Target, methylated-DNA-[protein]-cysteine S-methyltransferase DNA binding domain-containing protein: MRADAAWLRRAVAAVVALVPPGRVVSYGDVAELLGVGPRQVGAIMAAGPEPGAAQLPWWRVTNAAGTLPVHLLDEAVAHWRAEGTTLRRDNRGVAIRTRRADLPALADAAEAMLGPLPGGTGLHRTDGSNT

Starting antibody Fv, heavy chain (H:) and light chain (L:), each numbered sequentially from its own first residue: VH: EVQLVQSGPELKKPGASVKVSCKASGYTFASRGINWVRQAPGQGLEWMGWIHTTFNQTTYADDFKGRFVFSLDTSVSTAYLQISSLKAEDTAVYYCERRIFPGNWGQGTLVTVSS VL: DIQVTQSPSSLSASVGDRVTITCITSTDVENYLNWYQQKPGKVPKLLISGASTLQPGVPSRFSGSGSGTDFTLTISSLQPEDVATYYCLQRIDIPFTFGQGTKVEIK

Predicted starting complex, target first:
Amino acid sequence: MRADAAWLRRAVAAVVALVPPGRVVSYGDVAELLGVGPRQVGAIMAAGPEPGAAQLPWWRVTNAAGTLPVHLLDEAVAHWRAEGTTLRRDNRGVAIRTRRADLPALADAAEAMLGPLPGGTGLHRTDGSNT
Amino acid sequence: EVQLVQSGPELKKPGASVKVSCKASGYTFASRGINWVRQAPGQGLEWMGWIHTTFNQTTYADDFKGRFVFSLDTSVSTAYLQISSLKAEDTAVYYCERRIFPGNWGQGTLVTVSS
Amino acid sequence: DIQVTQSPSSLSASVGDRVTITCITSTDVENYLNWYQQKPGKVPKLLISGASTLQPGVPSRFSGSGSGTDFTLTISSLQPEDVATYYCLQRIDIPFTFGQGTKVEIK
């Protein structure tokens, strides 16, 4: 996973950037798409974008319950309301069960954007090859 | 319906290599990635790692870095686990499992390593 | 690595008994905990995902509860076909780790 660390940061950013307004994913959903754990995704999200990179729609990525840390909630709720995202009854998160993004479509879009990790020499066919 | 069909049992000597196959069928939409799970005789389940079918990315649990190699042949929808320099402690059933909600498991491949 | 401690390691119960199996994780895994059933000589089968979501085709006598570090699988009325080893799996962080298993037998 070593060249993979840079790839993983780009991959998380790509998936998150592709989440449509009014939809959300959990850290677990992103992790499932990328073959890692939700805690790694959370750490990448907390570190933020690379200097000079566009800010991500971080409010579209929540925990499994559809919420975020309390210090982010006021700003997140403002974004959710602006995007028409259905909130939970307690107004402290999104109704993630009904507002989850289409994960297969998100995976396909991310694949189109990312492609294979560079540095694999370009001449190798991956028919059962080593990594 | 997605099915994962694994290759048959293997009997090997220490120092040899083995390549287990896991062929997916019914795969027209789908979930991406194959997990590999090991179960030594009479023991519990152990996650070995994962390979993403489209990105060709791999993640190995620490105990499986080195002699264990995941690979793919997308033209036949098949994932492979290769184990080199086999040791007696590699004797186990090896399962492939598609990630997700709910996951599908292959039937398992028994690899036996004995002198 | 996240340690997952499953208890009991084995149990024996009568048909119709309520059976509970617990999983305790060394760190908060939120609800990223799955339960699997492995009948003798068979492949593991996912019963419950996300701590409490019963999988299609799984009998309603199975239920899961808990969040954070403490999780429970319950079989409300044990049946002969429930003889199996049950495993929990945390999936919040790699490496994903299984509990040691709970072997359930009929008296």

Every structure and every verdict on binding below was calculated by a model; none was measured in an experiment.

### Mutant 1: H: alanine 30 to asparagine, L: isoleucine 94 to leucine

This pair of swaps is predicted to improve binding, and it became the new parent. H:Ala30, in the first heavy-chain loop, had no lasting contact with the target. H:Asn30 hydrogen-bonded to the target's Glu111, probably because its polar amide can do what a methyl group cannot. In the third light-chain loop, L:Ile94 had lain against the target's Gln40, while L:Leu94 lay against Val36, a greasier neighbor. The antibody also shifted on the target, and the two swaps were not separated.

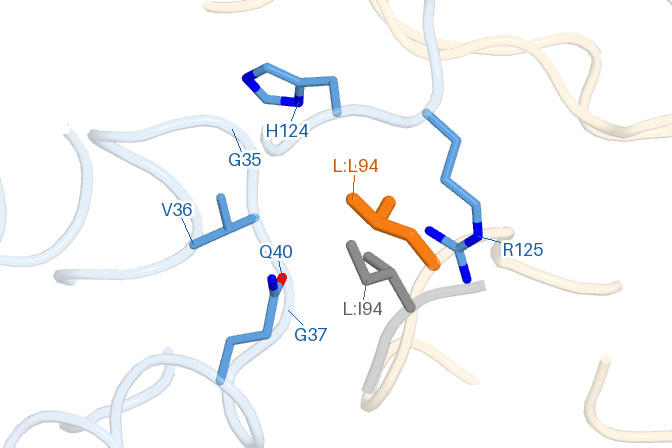
Close-up of L: isoleucine 94 to leucine, with the old side chain in gray, the new one in orange and target residues, including Val36 and Gln40, in blue. Only one of the repeated predictions is pictured each time, with dashes for its possible hydrogen bonds; the description keeps to bonds found in a majority of the models.

### Mutant 2: H: threonine 58 to serine, L: phenylalanine 96 to tryptophan

The double mutant ranked worse, so the parent stayed. H:Thr58, in the second heavy-chain loop, had only grazed the target's His124 and Arg125, and the smaller serine lost even that. L:Phe96, in the third light-chain loop, made a glancing contact with the target's Val36, and tryptophan did the same. Such small changes at the two sites do not really explain the result, though the whole pose moved as well.

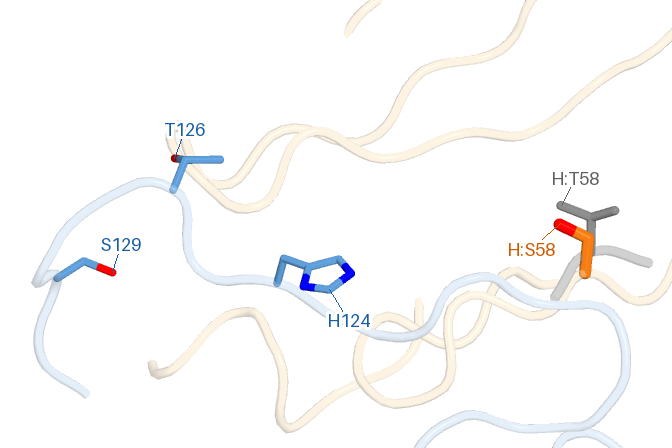
Close-up of H: threonine 58 to serine, with the target's His124, Thr126 and Ser129 drawn.

### Mutant 3: L: aspartate 28 to tyrosine, L: phenylalanine 96 to glycine

By the model, this mutant is much less likely to bind, and the parent was kept. In the parent, the backbone of L:Asp28, in the first light-chain loop, hydrogen-bonded to the target's Arg39, and L:Phe96 lightly touched Val36. With both swaps made, the model found no placement it could trust, so there are no new contacts to compare. Glycine has no side chain to offer nonpolar Val36, which may have contributed, but the swap at L:28 came with it.

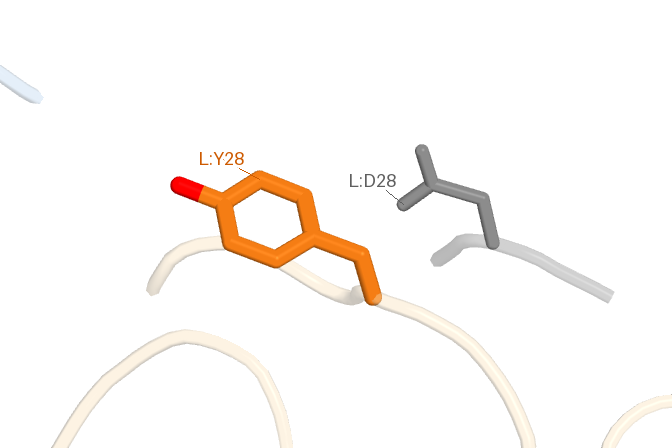
Close-up of L: aspartate 28 to tyrosine, with no target residue close enough to be drawn.

### Mutant 4: H: arginine 32 to tyrosine, H: threonine 59 to serine, L: aspartate 93 to tyrosine

The triple mutant is a far poorer predicted binder, and the parent carried on unchanged. H:Arg32 had rested against the target's Pro104, and H:Thr59 had no steady contact. L:Asp93 had formed a salt bridge with the target's Arg39. Tyrosine carries no negative charge to pair with that arginine, a likely part of the loss. The mutant's pose was too uncertain to read, and the three swaps cannot be told apart.

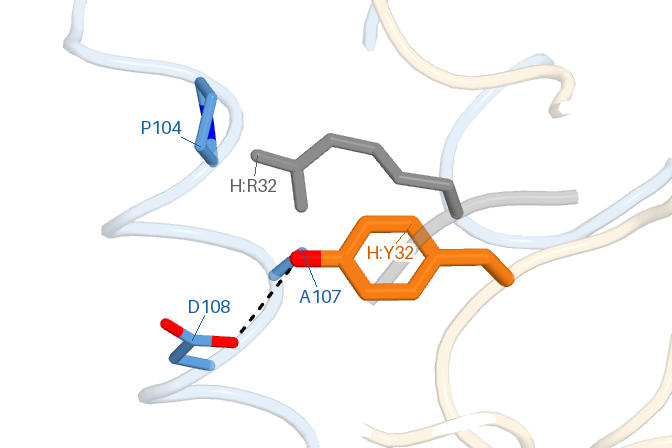
Close-up of H: arginine 32 to tyrosine, with the target's Pro104, Ala107 and Asp108 drawn.

### Mutant 5: H: asparagine 56 to serine, H: arginine 99 to glycine, L: arginine 91 to tyrosine

These swaps together are predicted to boost binding, and the mutant replaced the parent. The result is surprising at first, because L:Arg91 gave up a salt bridge with the target's Glu32, and H:Arg99 gave up its packing against the same residue. H:Ser56 made only passing contacts, as H:Asn56 had. In the shifted pose, however, H:Thr28 and H:Asn30 reached the target's Pro104, and H:Asn30 hydrogen-bonded to Asp108. Removing two arginines that crowded one glutamate may have eased repulsion between them, though the contacts do not prove it.

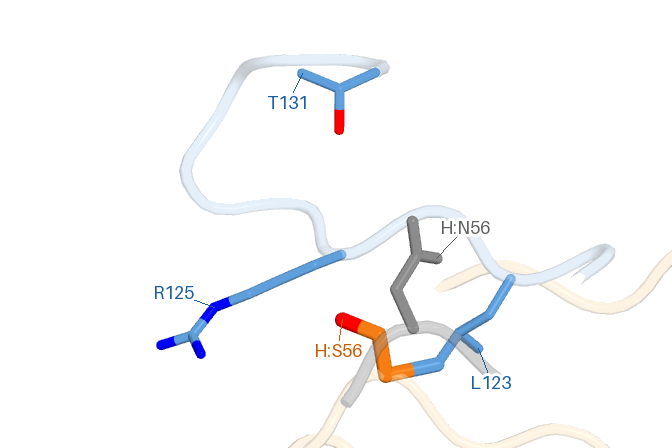
Close-up of H: asparagine 56 to serine, with the target's Leu123, Arg125 and Thr131 drawn.

### Mutant 6: H: threonine 54 to tyrosine, L: tyrosine 91 to phenylalanine

This mutant is predicted to impair binding, and the parent held its place. H:Thr54, in the second heavy-chain loop, had nestled against the target's Leu33 and Ala107. Tyrosine there touched Pro104, Ala107 and Asp108 and hydrogen-bonded to Asp108. Yet H:Asn30 lost its own bond to Asp108, and H:Thr28 left Pro104, so the bulkier ring may have displaced its neighbors. At L:91, both side chains only skimmed the target's Pro38.

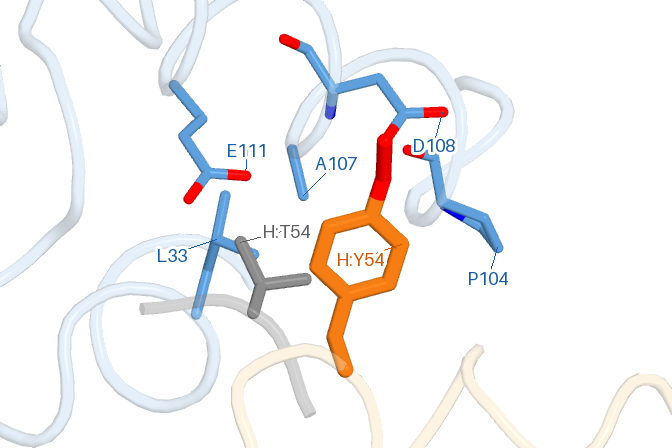
Close-up of H: threonine 54 to tyrosine, with the target's Leu33, Pro104, Ala107, Asp108 and Glu111 drawn.

### Mutant 7: H: asparagine 30 to alanine, H: serine 56 to asparagine, L: tyrosine 91 to arginine

Restoring the starting residue at all three positions ranked worse, and the parent was retained. H:Ala30 lost the contact with the target's Pro104 and the hydrogen bond to Asp108, as expected of a side chain with no polar group. H:Arg32 also lost its salt bridges with the target's Asp29 and Glu32. H:Asn56 and L:Arg91 made only faint contacts, and no single swap can be blamed.

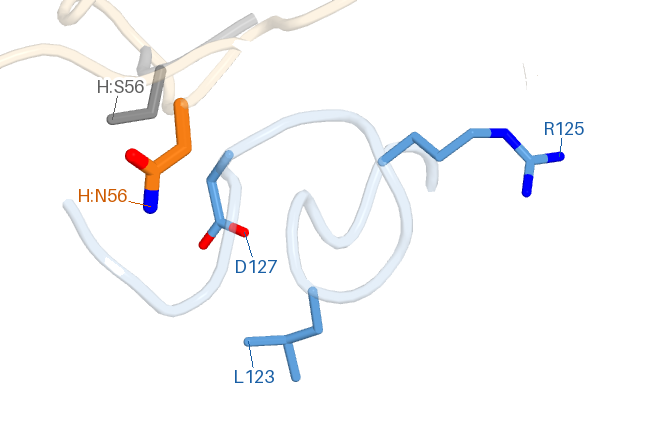
Close-up of H: serine 56 to asparagine, with the target's Leu123, Arg125 and Asp127 drawn.

### Mutant 8: H: asparagine 30 to isoleucine, H: arginine 32 to lysine, L: leucine 94 to asparagine

The model ranks this mutant far worse, so nothing was carried forward. In the parent, H:Asn30 bonded to the target's Asp108, H:Arg32 bridged Asp29 and Glu32, and L:Leu94 lay against Val36. No dependable pose emerged for the mutant. Lysine keeps the positive charge, so charge alone does not account for the drop. Isoleucine cannot hydrogen-bond to Asp108 through its side chain, and polar asparagine is a poorer partner for Val36; either could matter.

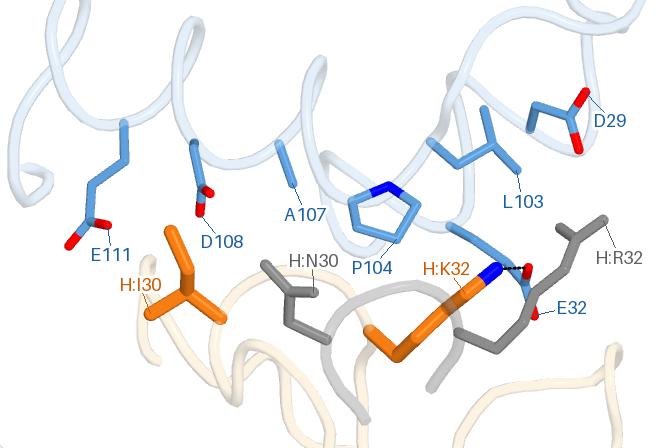
Close-up of H: arginine 32 to lysine and H: asparagine 30 to isoleucine, with target residues including Asp29, Glu32, Pro104 and Asp108 drawn.

### Mutant 9: H: serine 31 to threonine, L: tyrosine 91 to arginine

Binding is predicted to be diminished, and the parent remained. H:Thr31 still touched the target's Pro104, just as H:Ser31 had, and L:Arg91 brushed Pro38 as tyrosine had. The losses lay next door, where H:Thr28 and H:Asn30 both came away from Pro104. Threonine's extra bulk might have disturbed that loop, but the arginine came with it.

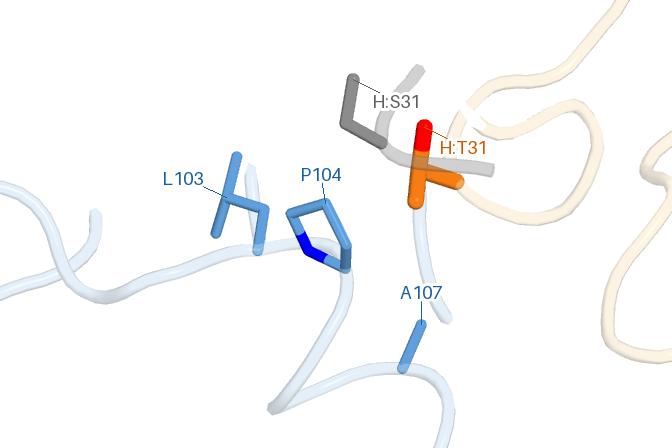
Close-up of H: serine 31 to threonine, with the target's Leu103, Pro104 and Ala107 drawn.

### Mutant 10: H: threonine 58 to serine, L: tyrosine 32 to phenylalanine

This was a much poorer predicted binder, and the parent stood. L:Phe32, in the first light-chain loop, kept the contact with the target's Pro38 and added Tyr27, so its local contacts do not explain the fall. Elsewhere, H:Asn30 lost its hydrogen bond to Asp108, H:Trp50 left Gly35, and H:Thr54 left Leu33. H:Ser58 gave up a faint touch on Thr121. Phenylalanine lacks tyrosine's polar hydroxyl, which may matter in ways these contacts do not show.

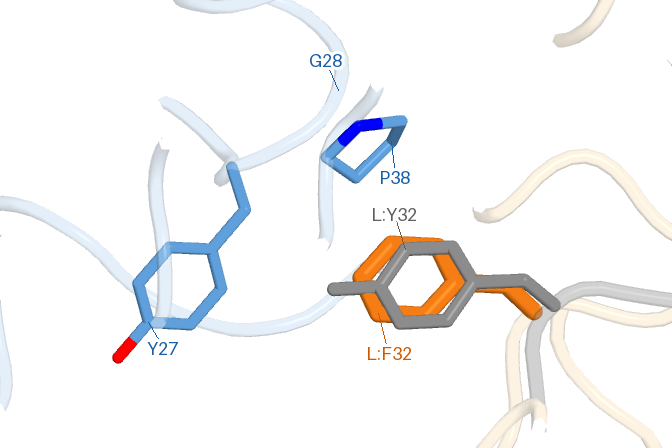
Close-up of L: tyrosine 32 to phenylalanine, with the target's Tyr27, Gly28 and Pro38 drawn.

### Mutant 11: H: isoleucine 51 to tryptophan, H: threonine 53 to glutamate, H: phenylalanine 55 to valine

These three swaps in the second heavy-chain loop are predicted to impair binding severely, and the parent was unchanged. H:Phe55 had covered the target's Glu111, Leu114 and Leu117. The smaller valine reached Leu34 and Leu117 only, probably for want of size. H:Trp51 made marginal contacts and H:Glu53 none. H:Arg32 also lost its salt bridge with Asp29, and the three effects remain entangled.

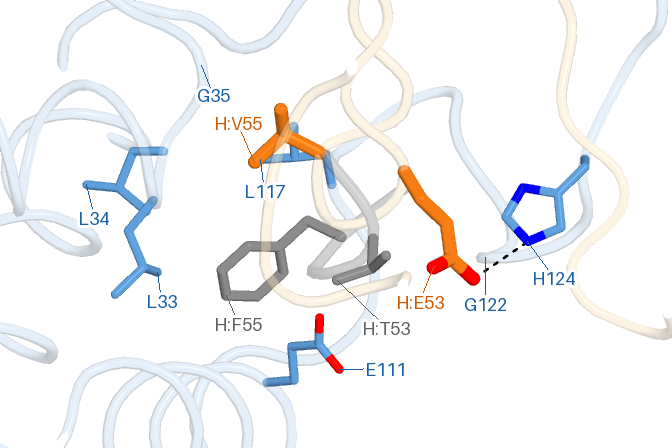
Close-up of H: phenylalanine 55 to valine and H: threonine 53 to glutamate, with target residues including Leu34, Glu111 and Leu117 drawn.

### Mutant 12: H: asparagine 30 to glutamine, H: isoleucine 51 to glutamine, L: leucine 94 to threonine

By the model, this mutant is far less likely to bind, and the parent was kept. H:Gln30 has the same amide as asparagine on a longer chain, yet it lost both Pro104 and Asp108, which suggests that length matters here. L:Thr94, smaller and more polar than leucine, no longer held Val36. H:Gln51 merely grazed His124. Any of the three could have contributed.

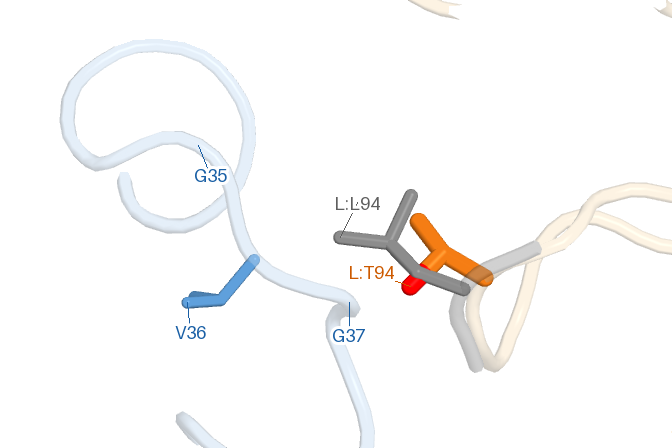
Close-up of L: leucine 94 to threonine, with the target's Gly35, Val36 and Gly37 drawn.

### Mutant 13: H: isoleucine 100 to methionine, L: asparagine 31 to serine

This mutant ranked better and became the parent. H:Ile100, in the third heavy-chain loop, had no steady contact, whereas H:Met100 settled against the target's Gly28, Ala31 and Glu32. Its longer, flexible nonpolar chain probably helped it reach them. L:Ser31 lost a slight touch on Asn63. H:Ser31 gained Leu103 and H:His52 gained Gly35, while H:Asn30 left Pro104. The methionine is the likelier source of the gain, but it was not tested alone.

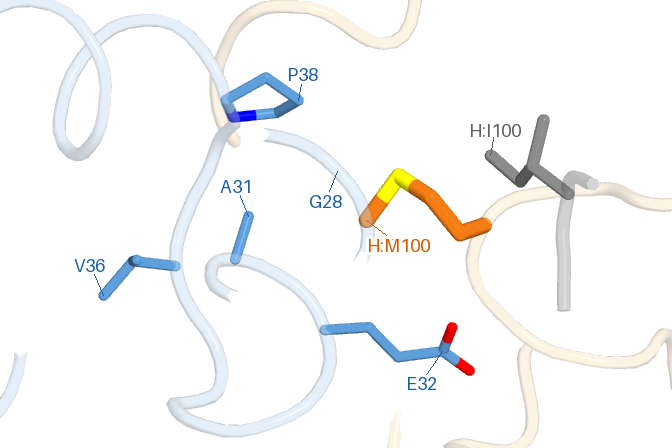
Close-up of H: isoleucine 100 to methionine, with target residues including Gly28, Ala31 and Glu32 drawn.

### Mutant 14: L: isoleucine 92 to alanine, L: leucine 94 to arginine

The last mutant ranked far worse, and the parent survived. L:Ile92 had lain against the target's Arg39, with a hydrogen bond between the two backbones, and L:Leu94 had covered Val36. The model gave no trustworthy pose for the mutant. Alanine offers less surface and arginine puts a charge beside nonpolar Val36, so both swaps plausibly hurt.

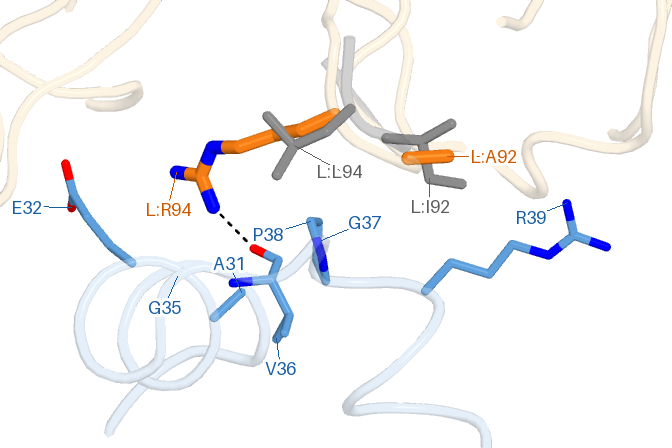
Close-up of L: leucine 94 to arginine and L: isoleucine 92 to alanine, with target residues including Val36, Pro38 and Arg39 drawn.

### The best design

Mutant 13 finished as the best design, ranked far better than the starting antibody: VH: EVQLVQSGPELKKPGASVKVSCKASGYTFNSRGINWVRQAPGQGLEWMGWIHTTFSQTTYADDFKGRFVFSLDTSVSTAYLQISSLKAEDTAVYYCERGMFPGNWGQGTLVTVSS VL: DIQVTQSPSSLSASVGDRVTITCITSTDVESYLNWYQQKPGKVPKLLISGASTLQPGVPSRFSGSGSGTDFTLTISSLQPEDVATYYCLQYIDLPFTFGQGTKVEIK

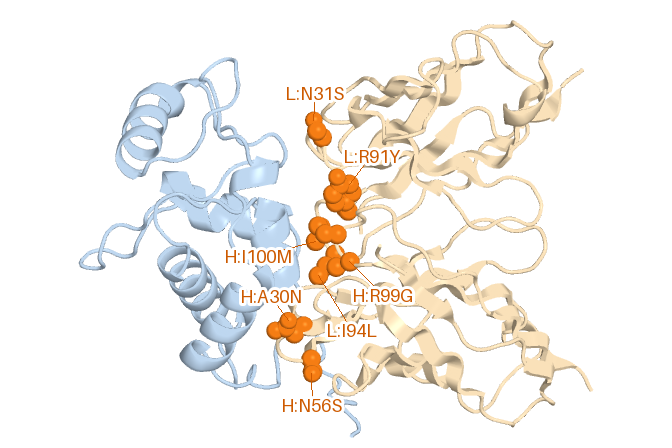
The whole final complex, with the target in pale blue, the binder in pale orange and the side chains that differ from the start as orange spheres.

### What this target wants from a binder

The predictions favor a heavy chain that meets the target's acidic and nonpolar patches with matching chemistry. At H:30, asparagine suits Asp108; alanine, isoleucine and glutamine all appeared in mutants that ranked worse. At H:32, arginine pairs with Asp29 and Glu32, and neither tyrosine nor lysine held up. H:54 seems to prefer a small threonine, H:55 a broad aromatic ring over Leu34, Leu114 and Leu117, and H:100 a long nonpolar side chain such as methionine.

On the light chain, L:93 favors an acid facing Arg39, L:92 a nonpolar residue larger than alanine, and L:94 leucine against Val36, since asparagine, threonine and arginine there all came with large predicted losses. Tyrosine looks best at L:32 and L:91, and phenylalanine at L:96, though the contacts explain these preferences less well.

The things to avoid are extra arginines crowding Glu32, polar or charged groups facing Val36, and undersized side chains where the target offers a nonpolar surface. Most of these swaps were tested in company, so each lesson is a well-founded guess rather than an isolated effect.